The target is the B5 domain of the phenylalanine-tRNA ligase beta subunit from Leptospira interrogans serogroup Icterohaemorrhagiae serovar copenhageni.

Target sequence: HKEVRIHTDIHFINAKLGVTLSQGDITDILERLHFIVSWKGEHLEVLVPKFRHNYDVTIPEDLVEEIGRTKGYDTIQV

Starting nanobody, numbered sequentially along the chain: EVQLVESGGGTVQPGGSLRLSCEVSGTDVSKQRSGWDRQAPGKQRELVATINTYGDTLYADSVKGRFAISRDKDKNTVYLEMNNLKPEDTAVYYCDVYWRENRYGPVEISWGQGTQVTVSS

Backbone model:
């Protein structure tokens, strides 16, 4: 209960960013931000340590923003 | 099976120092995210410090500048150096490891039974 848990998938992330990141790319980016990344196939659960959620990372779109900021990508709206 | 054994707790006066150790078996600690939590009586468990797979550290504001997390790959051990201890640091301290068998598989968490730190005059 000490982490925020976010469920999403690699397709959602890549579609929102307009890119083709691998599982390795996503894992490396998020782990450097101190997130914990758990995969099941193309789906992932991301645990955000409690003191990190003070940065308003609570939903899949927030993860997309963090990834985009790290790599300089812009978010793509539907 | 991943097992964690904490040691190094004790009673110390305010301003004192302690070094906690967490010996890890069953996984390579240098390849996993590790952390330290604490729980004071009647309070919720709080995350104190983390070290990611790259060696980057992050701390709770209440301990920043006083505590340091590190690990020793050769001894497969995670450390928490605690300096300038205050009565509010009194708690049971738990180490934790998030580990996986496969790089792109499910993550499990393990933690030990904890070690008591008491800061009182």
């Amino acid at each position: 209960h000490k982490e925020v848990r976010i469920h999403t998938d690699i397709h959602f992330i890549n579609a929102k960013l307009g890119v083709t990141l691998s599982q390795g790319d996503i894992t490396d980016i998020l782990e450097r931000l101190h997130f914990i990344v758990s995969w099941k196939g193309e789906h992932l659960e991301v645990l955000v340590p409690k003191f990190r959620h003070n940065y308003d990372v609570t939903i899949p779109e927030d993860l997309v923003e963090e990834i985009g900021r790290t790599k300089g990508y812009d978010t793509i709206q539907v | 099976e991943v097992q964690l054994v904490e040691s190094g707790g004790g009673t110390v006066q305010p301003g004192g120092s302690l070094r906690l150790s967490c010996e890890v078996s069953g996984t390579d600690v240098s390849k996993q995210r590790s952390g330290w939590d604490r729980q004071a009586p009647g309070k919720q468990r709080e995350l104190v410090a983390t070290i990611n797979t790259y060696g980057d550290t992050l701390y709770a504001d209440s301990v920043k500048g006083r505590f340091a997390i590190s690990r020793d790959k050769d001894k497969n051990t995670v450390y928490l150096e605690m300096n300038n201890l205050k009565p509010e640091d009194t708690a049971v301290y738990y180490c934790d490891v998030y580990w996986r068998e496969n790089r792109y598989g499910p993550v499990e968490i393990s933690w030990g039974q904890g070690t008591q730190v008491t800061v009182s005059s």

All structures and changes in binding described here are computed, not measured.

## Variant 1: Y98H, Y104F

These CDR3 swaps rank about level with the start and are not kept. His98 still touches the target's Ile36 but loses tyrosine's hydrogen bond to Glu3 and contact with Leu47. Phe104 rests on the target's Gln23, Gly24 and Trp39 as tyrosine does, suggesting that the hydroxyl adds little there.

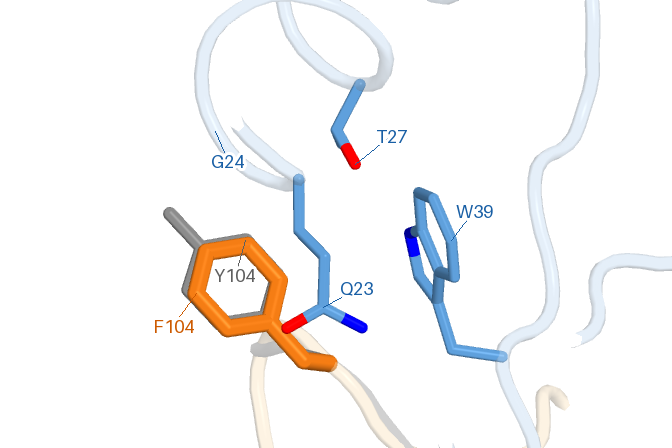
Y104F beside the target's Gln23, Gly24, Thr27 and Trp39, with the old side chain gray, the new one orange and target residues blue. Dashes in these pictures mark polar contacts in a single prediction; some don't hold up in repeat predictions, and the text doesn't count them.

## Variant 2: T53R, Y54F, L58D

This CDR2 trio is predicted to boost binding and becomes the best design so far. Where Thr53 hydrogen-bonds to the target's Glu31, arginine forms salt bridges with both Asp28 and Glu31. Phe54 gives up a hydrogen bond to Asp28 but lies against that same helix. Asp58 keeps leucine's contacts with the target's His34 and Phe51 and adds a hydrogen bond to His53. The new polar pairings plausibly help, though the credit cannot be divided.

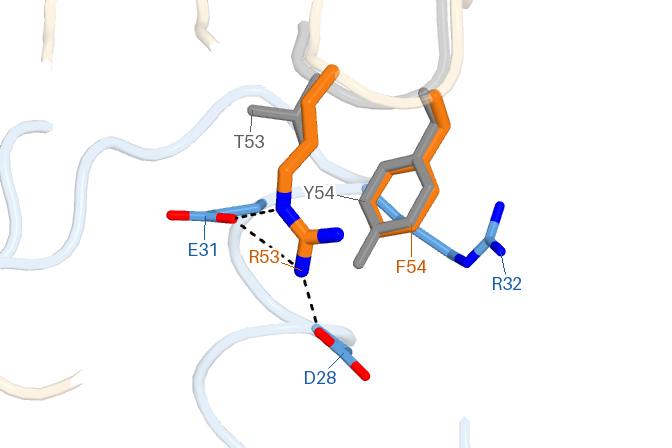
Y54F and T53R with the target's Asp28, Glu31 and Arg32.

## Variant 3: I51L, Y98I

The prediction is essentially unchanged, and neither swap is retained. In CDR2, either residue at 51 only grazes the target's His34. In CDR3, Ile98 holds on to the target's Ile36 but not Leu47, so a smaller hydrophobic group seems tolerable.

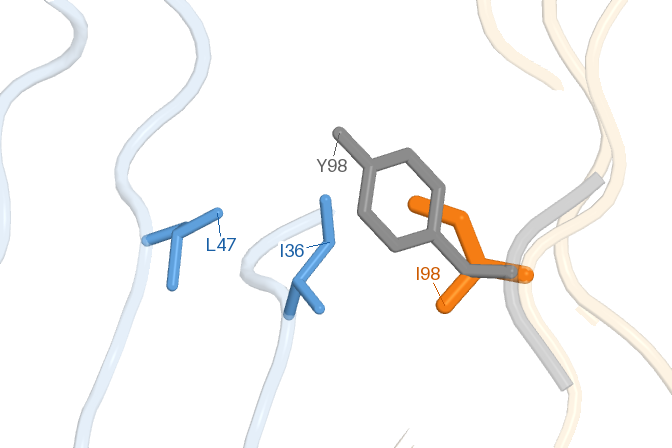
Y98I with the target's Ile36 and Leu47.

## Variant 4: D58W

This swap ranks far lower than the best design so far. Tryptophan touches only the target's Phe51, losing aspartate's contact with His34 and hydrogen bond to His53. The binder's Leu47 and Thr50 also lose contacts, which suggests that the bulky ring pushes this patch apart.

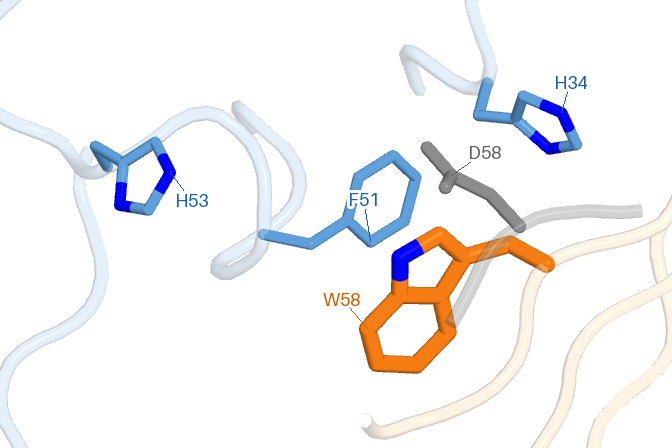
D58W with the target's His34, Phe51 and His53.

## Variant 5: F54N, Y98I, R100S

The combination comes out far behind in the prediction. No reliable placement of the binder emerges, so the new contacts are unknown. The swaps remove a CDR2 ring from the target's helix and, in CDR3, Arg100's salt bridge to Glu31 and hydrogen bond to the Val37 backbone. Since Y98I is tolerated in variant 3, the other two are likelier causes.

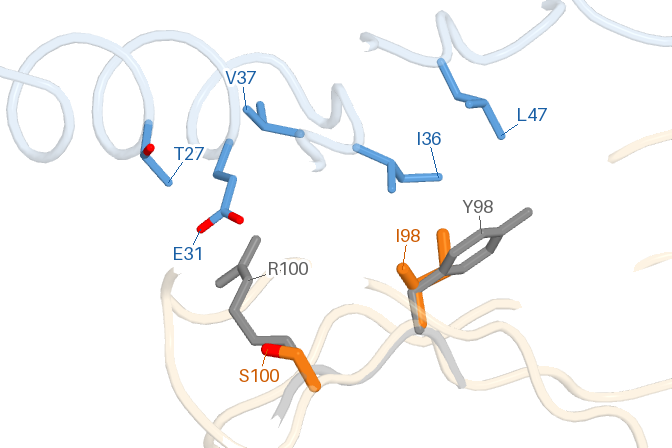
Y98I and R100S, laid onto the earlier design's pose, with the target's Thr27, Glu31, Ile36, Val37 and Leu47.

## Variant 6: D56E

The swap is computed to be roughly neutral and is left out. Asp56, in CDR2, only brushes the target's Arg32 and His34, while the longer glutamate makes a salt bridge with Arg32. The cost of desolvating the charges may cancel the gain.

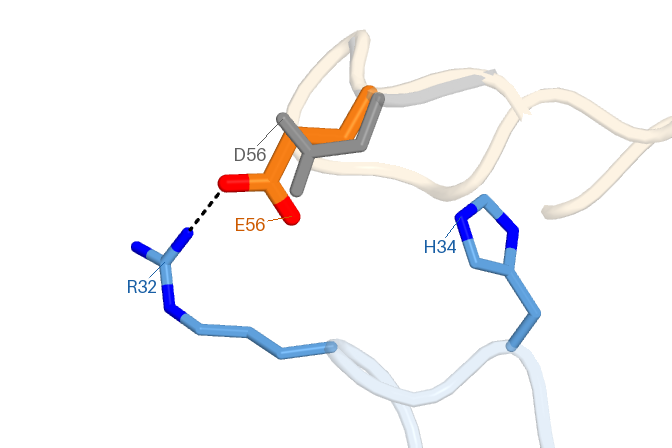
D56E with the target's Arg32 and His34.

## Variant 7: R53K, D58S, V107I

Together these are predicted to diminish binding sharply, and the complex cannot be modelled with confidence. Each alters a contact residue: Arg53 pairs with the target's Asp28 and Glu31, Asp58 bonds to His53, and CDR3's Val107 sits on Ile36 and Ser38. Even modest chemical changes can be costly in combination, though no single cause is identifiable.

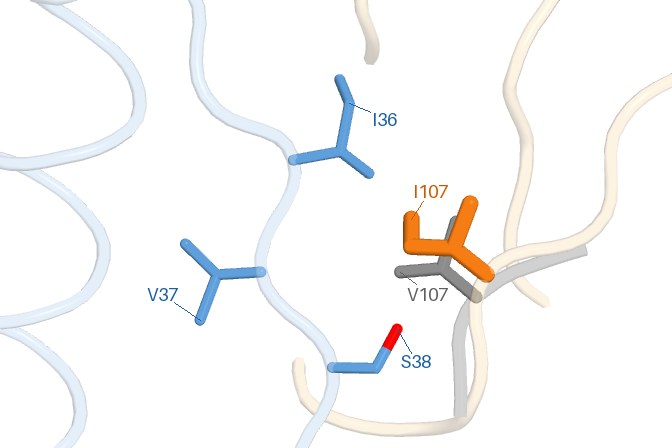
V107I with the target's Ile36, Val37 and Ser38.

## Variant 8: I109H

This CDR3 swap ranks higher and is carried forward. Ile109 has no consistent target contact, and histidine merely skims the target's Lys2. However, the binder's Asp96 gains a salt bridge to Lys2, despite nearing the like-charged Glu3, and its Thr50 gains a hydrogen bond to His34. The benefit is probably indirect.

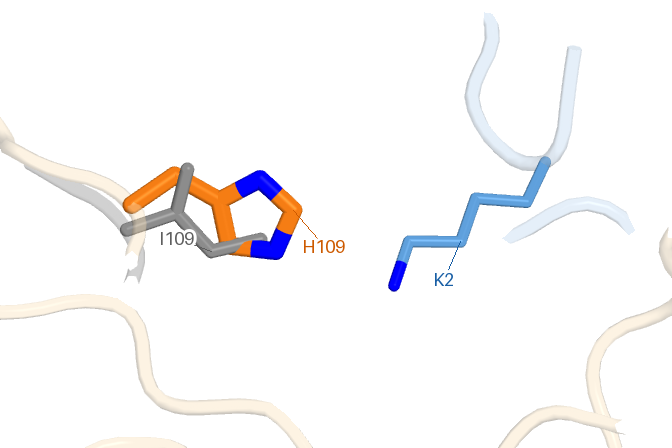
I109H with the target's Lys2.

## Variant 9: V107L

Leucine is computed to be unfavorable. It still touches the target's Ser38 but loses valine's contact with Ile36 and backbone hydrogen bond to Ser38. The backbone bond between the binder's Gly105 and the target's Trp39 also goes. Valine's compact shape may let CDR3 lie flush along this strand.

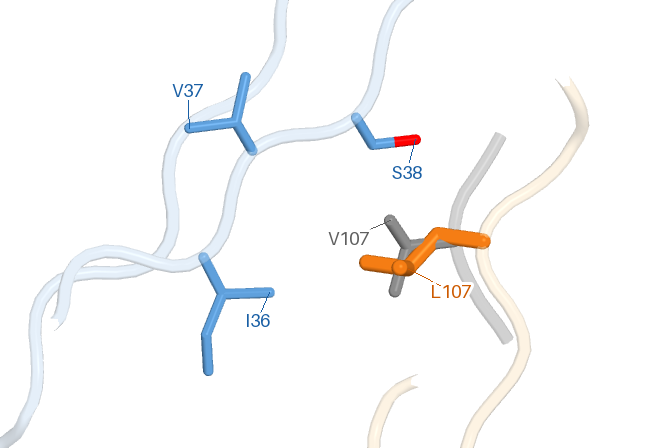
V107L with the target's Ile36, Val37 and Ser38.

## Variant 10: D58Y

Tyrosine comes out far behind in the prediction. Like tryptophan, it keeps the target's Phe51 but loses His34 and His53. Further away, the binder's framework Asp37 loses its salt bridge to Lys2. The site appears too tight for a large ring.

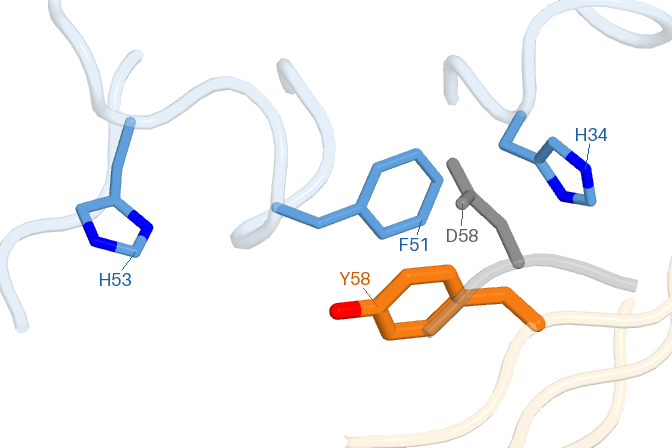
D58Y with the target's His34, Phe51 and His53.

## Variant 11: D58L, P106Q

This pair ranks lower. Leu58 fits against the target's His34, Phe51 and His53 but cannot make aspartate's hydrogen bond. In CDR3, Gln106 gains a backbone bond to the target's Trp39 and contact with Lys40, where proline has little contact, while the binder's Asp37 lets go of Lys2. The result fits a preference for aspartate at 58, without isolating it.

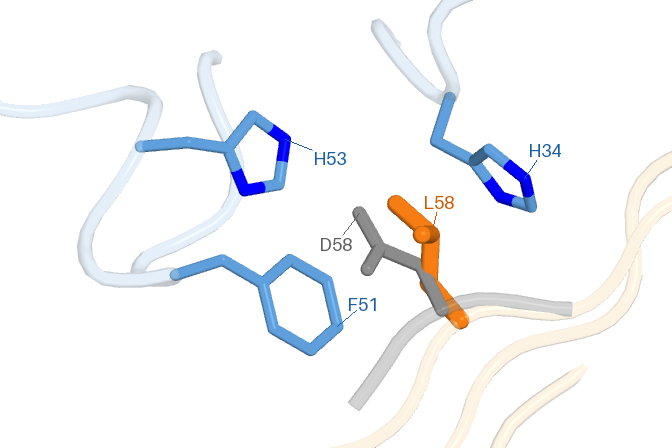
D58L with the target's His34, Phe51 and His53.

## Variant 12: T57S, Y59N, Y98K

These swaps are computed to be strongly unfavorable. CDR2 positions 57 and 59 make only glancing contacts before and after. Lys98 keeps the target's Ile36 but loses Glu3 and Leu47, and the binder's Asp96 parts from Lys2. A positive charge near Lys2 may be responsible, although the CDR2 swaps could also unsettle their loop.

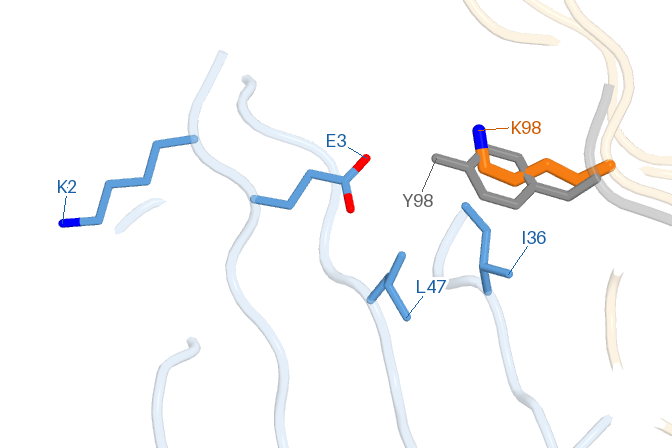
Y98K with the target's Lys2, Glu3, Ile36 and Leu47.

## Variant 13: D56F, Y104R, P106D

The variant ranks far lower, with no dependable binding arrangement to inspect. Asp56 and Pro106 are peripheral, whereas Tyr104 covers the target's Gln23, Gly24 and Trp39. Losing that ring is a plausible cause, but the swaps cannot be separated.

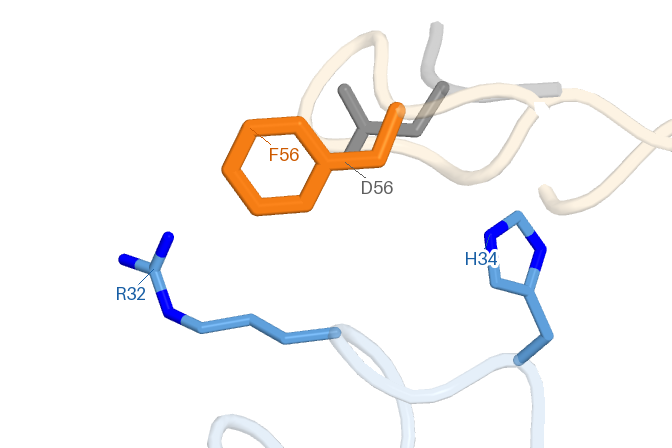
D56F with the target's Arg32 and His34.

## Variant 14: Q32S, F54W

This pair comes out ahead in the prediction and becomes the best design so far. Trp54 spans the target's Asp28, Glu31 and Arg32, where phenylalanine now reaches only the latter two. Neither residue at CDR1 position 32 holds a steady contact, but the binder's adjacent Arg33 gains a salt bridge to Glu3 and contact with His34. Broader helix coverage, a repositioned CDR1 or both could explain the gain.

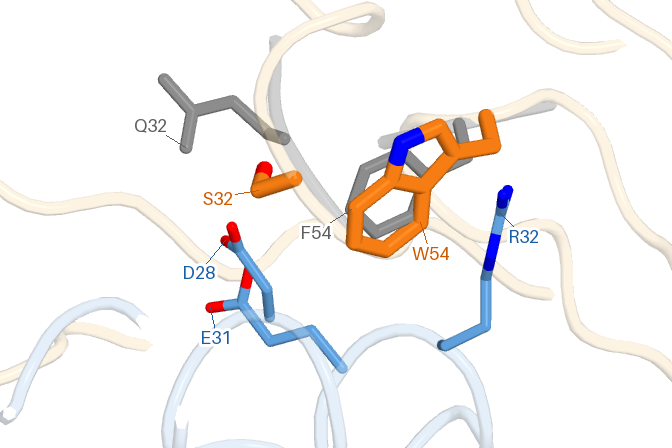
F54W and Q32S with the target's Asp28, Glu31 and Arg32.

## Variant 15: Y98E

Glutamate is predicted to diminish binding greatly, and the binder's placement becomes uncertain. Tyr98 hydrogen-bonds to the target's Glu3 and leans on Ile36 and Leu47. An acid here would likely repel Glu3 and bury charge against hydrophobic side chains.

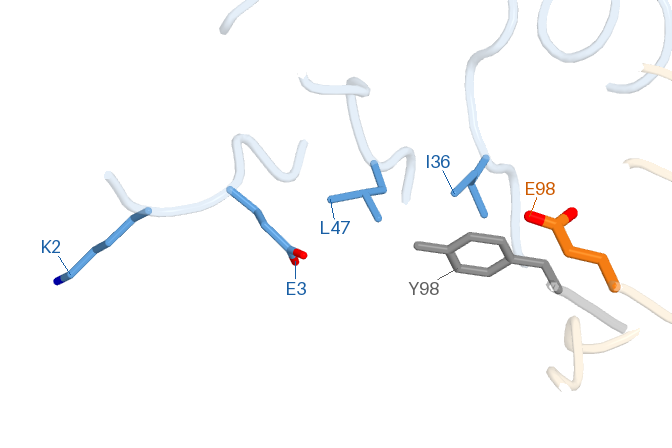
Y98E with the target's Lys2, Glu3, Ile36 and Leu47.

## Variant 16: T50Q, R100Y

These swaps rank far lower. In CDR2, Gln50 touches the target's His34, Pro49 and Phe51 but lacks threonine's hydrogen bond to His34. Tyr100 scarcely reaches Glu31, forfeiting arginine's salt bridge and its bond to the Val37 backbone. The binder's Arg33 also loses Glu3 and His34. Either swap could contribute to these lost polar anchors.

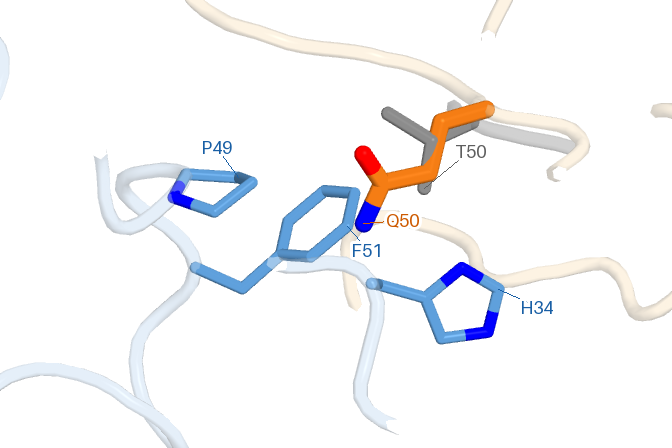
T50Q with the target's His34, Pro49 and Phe51.

## What the predictions favor

Variant 14 is the best overall, carrying Q32S, T53R, Y54W, L58D and I109H. It ranks far higher than the start, and its interface is modelled with confidence.

Final sequence: EVQLVESGGGTVQPGGSLRLSCEVSGTDVSKSRSGWDRQAPGKQRELVATINRWGDTDYADSVKGRFAISRDKDKNTVYLEMNNLKPEDTAVYYCDVYWRENRYGPVEHSWGQGTQVTVSS

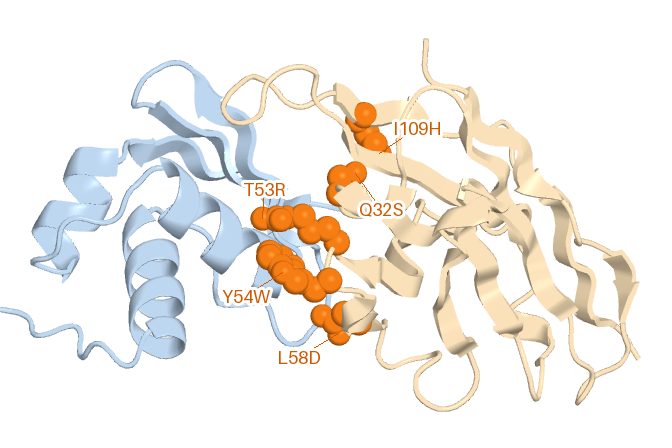
The final complex, with the target pale blue, the binder pale orange and side chains that differ from the start as orange spheres.

At the target's acidic Asp28 and Glu31, the predictions favor arginines at binder positions 53 and 100, with a broad aromatic at 54 covering the helix. Near the target's His34, Phe51 and His53, they favor compact hydrogen-bonding residues: Thr50 and Asp58.

Along the target's strand from Ile36 to Trp39, the favored binder has Val107, the backbone bond from Gly105, a ring at 104 and an uncharged residue at 98, where tyrosine also reaches Glu3. The binder's Arg33, Asp37 and Asp96 complement the target's Glu3 and Lys2.

The clearest things to avoid are large rings at 58, glutamate at 98 and leucine at 107. Lysine at 98 and replacements for Arg100 also look risky, though they appear only alongside other swaps.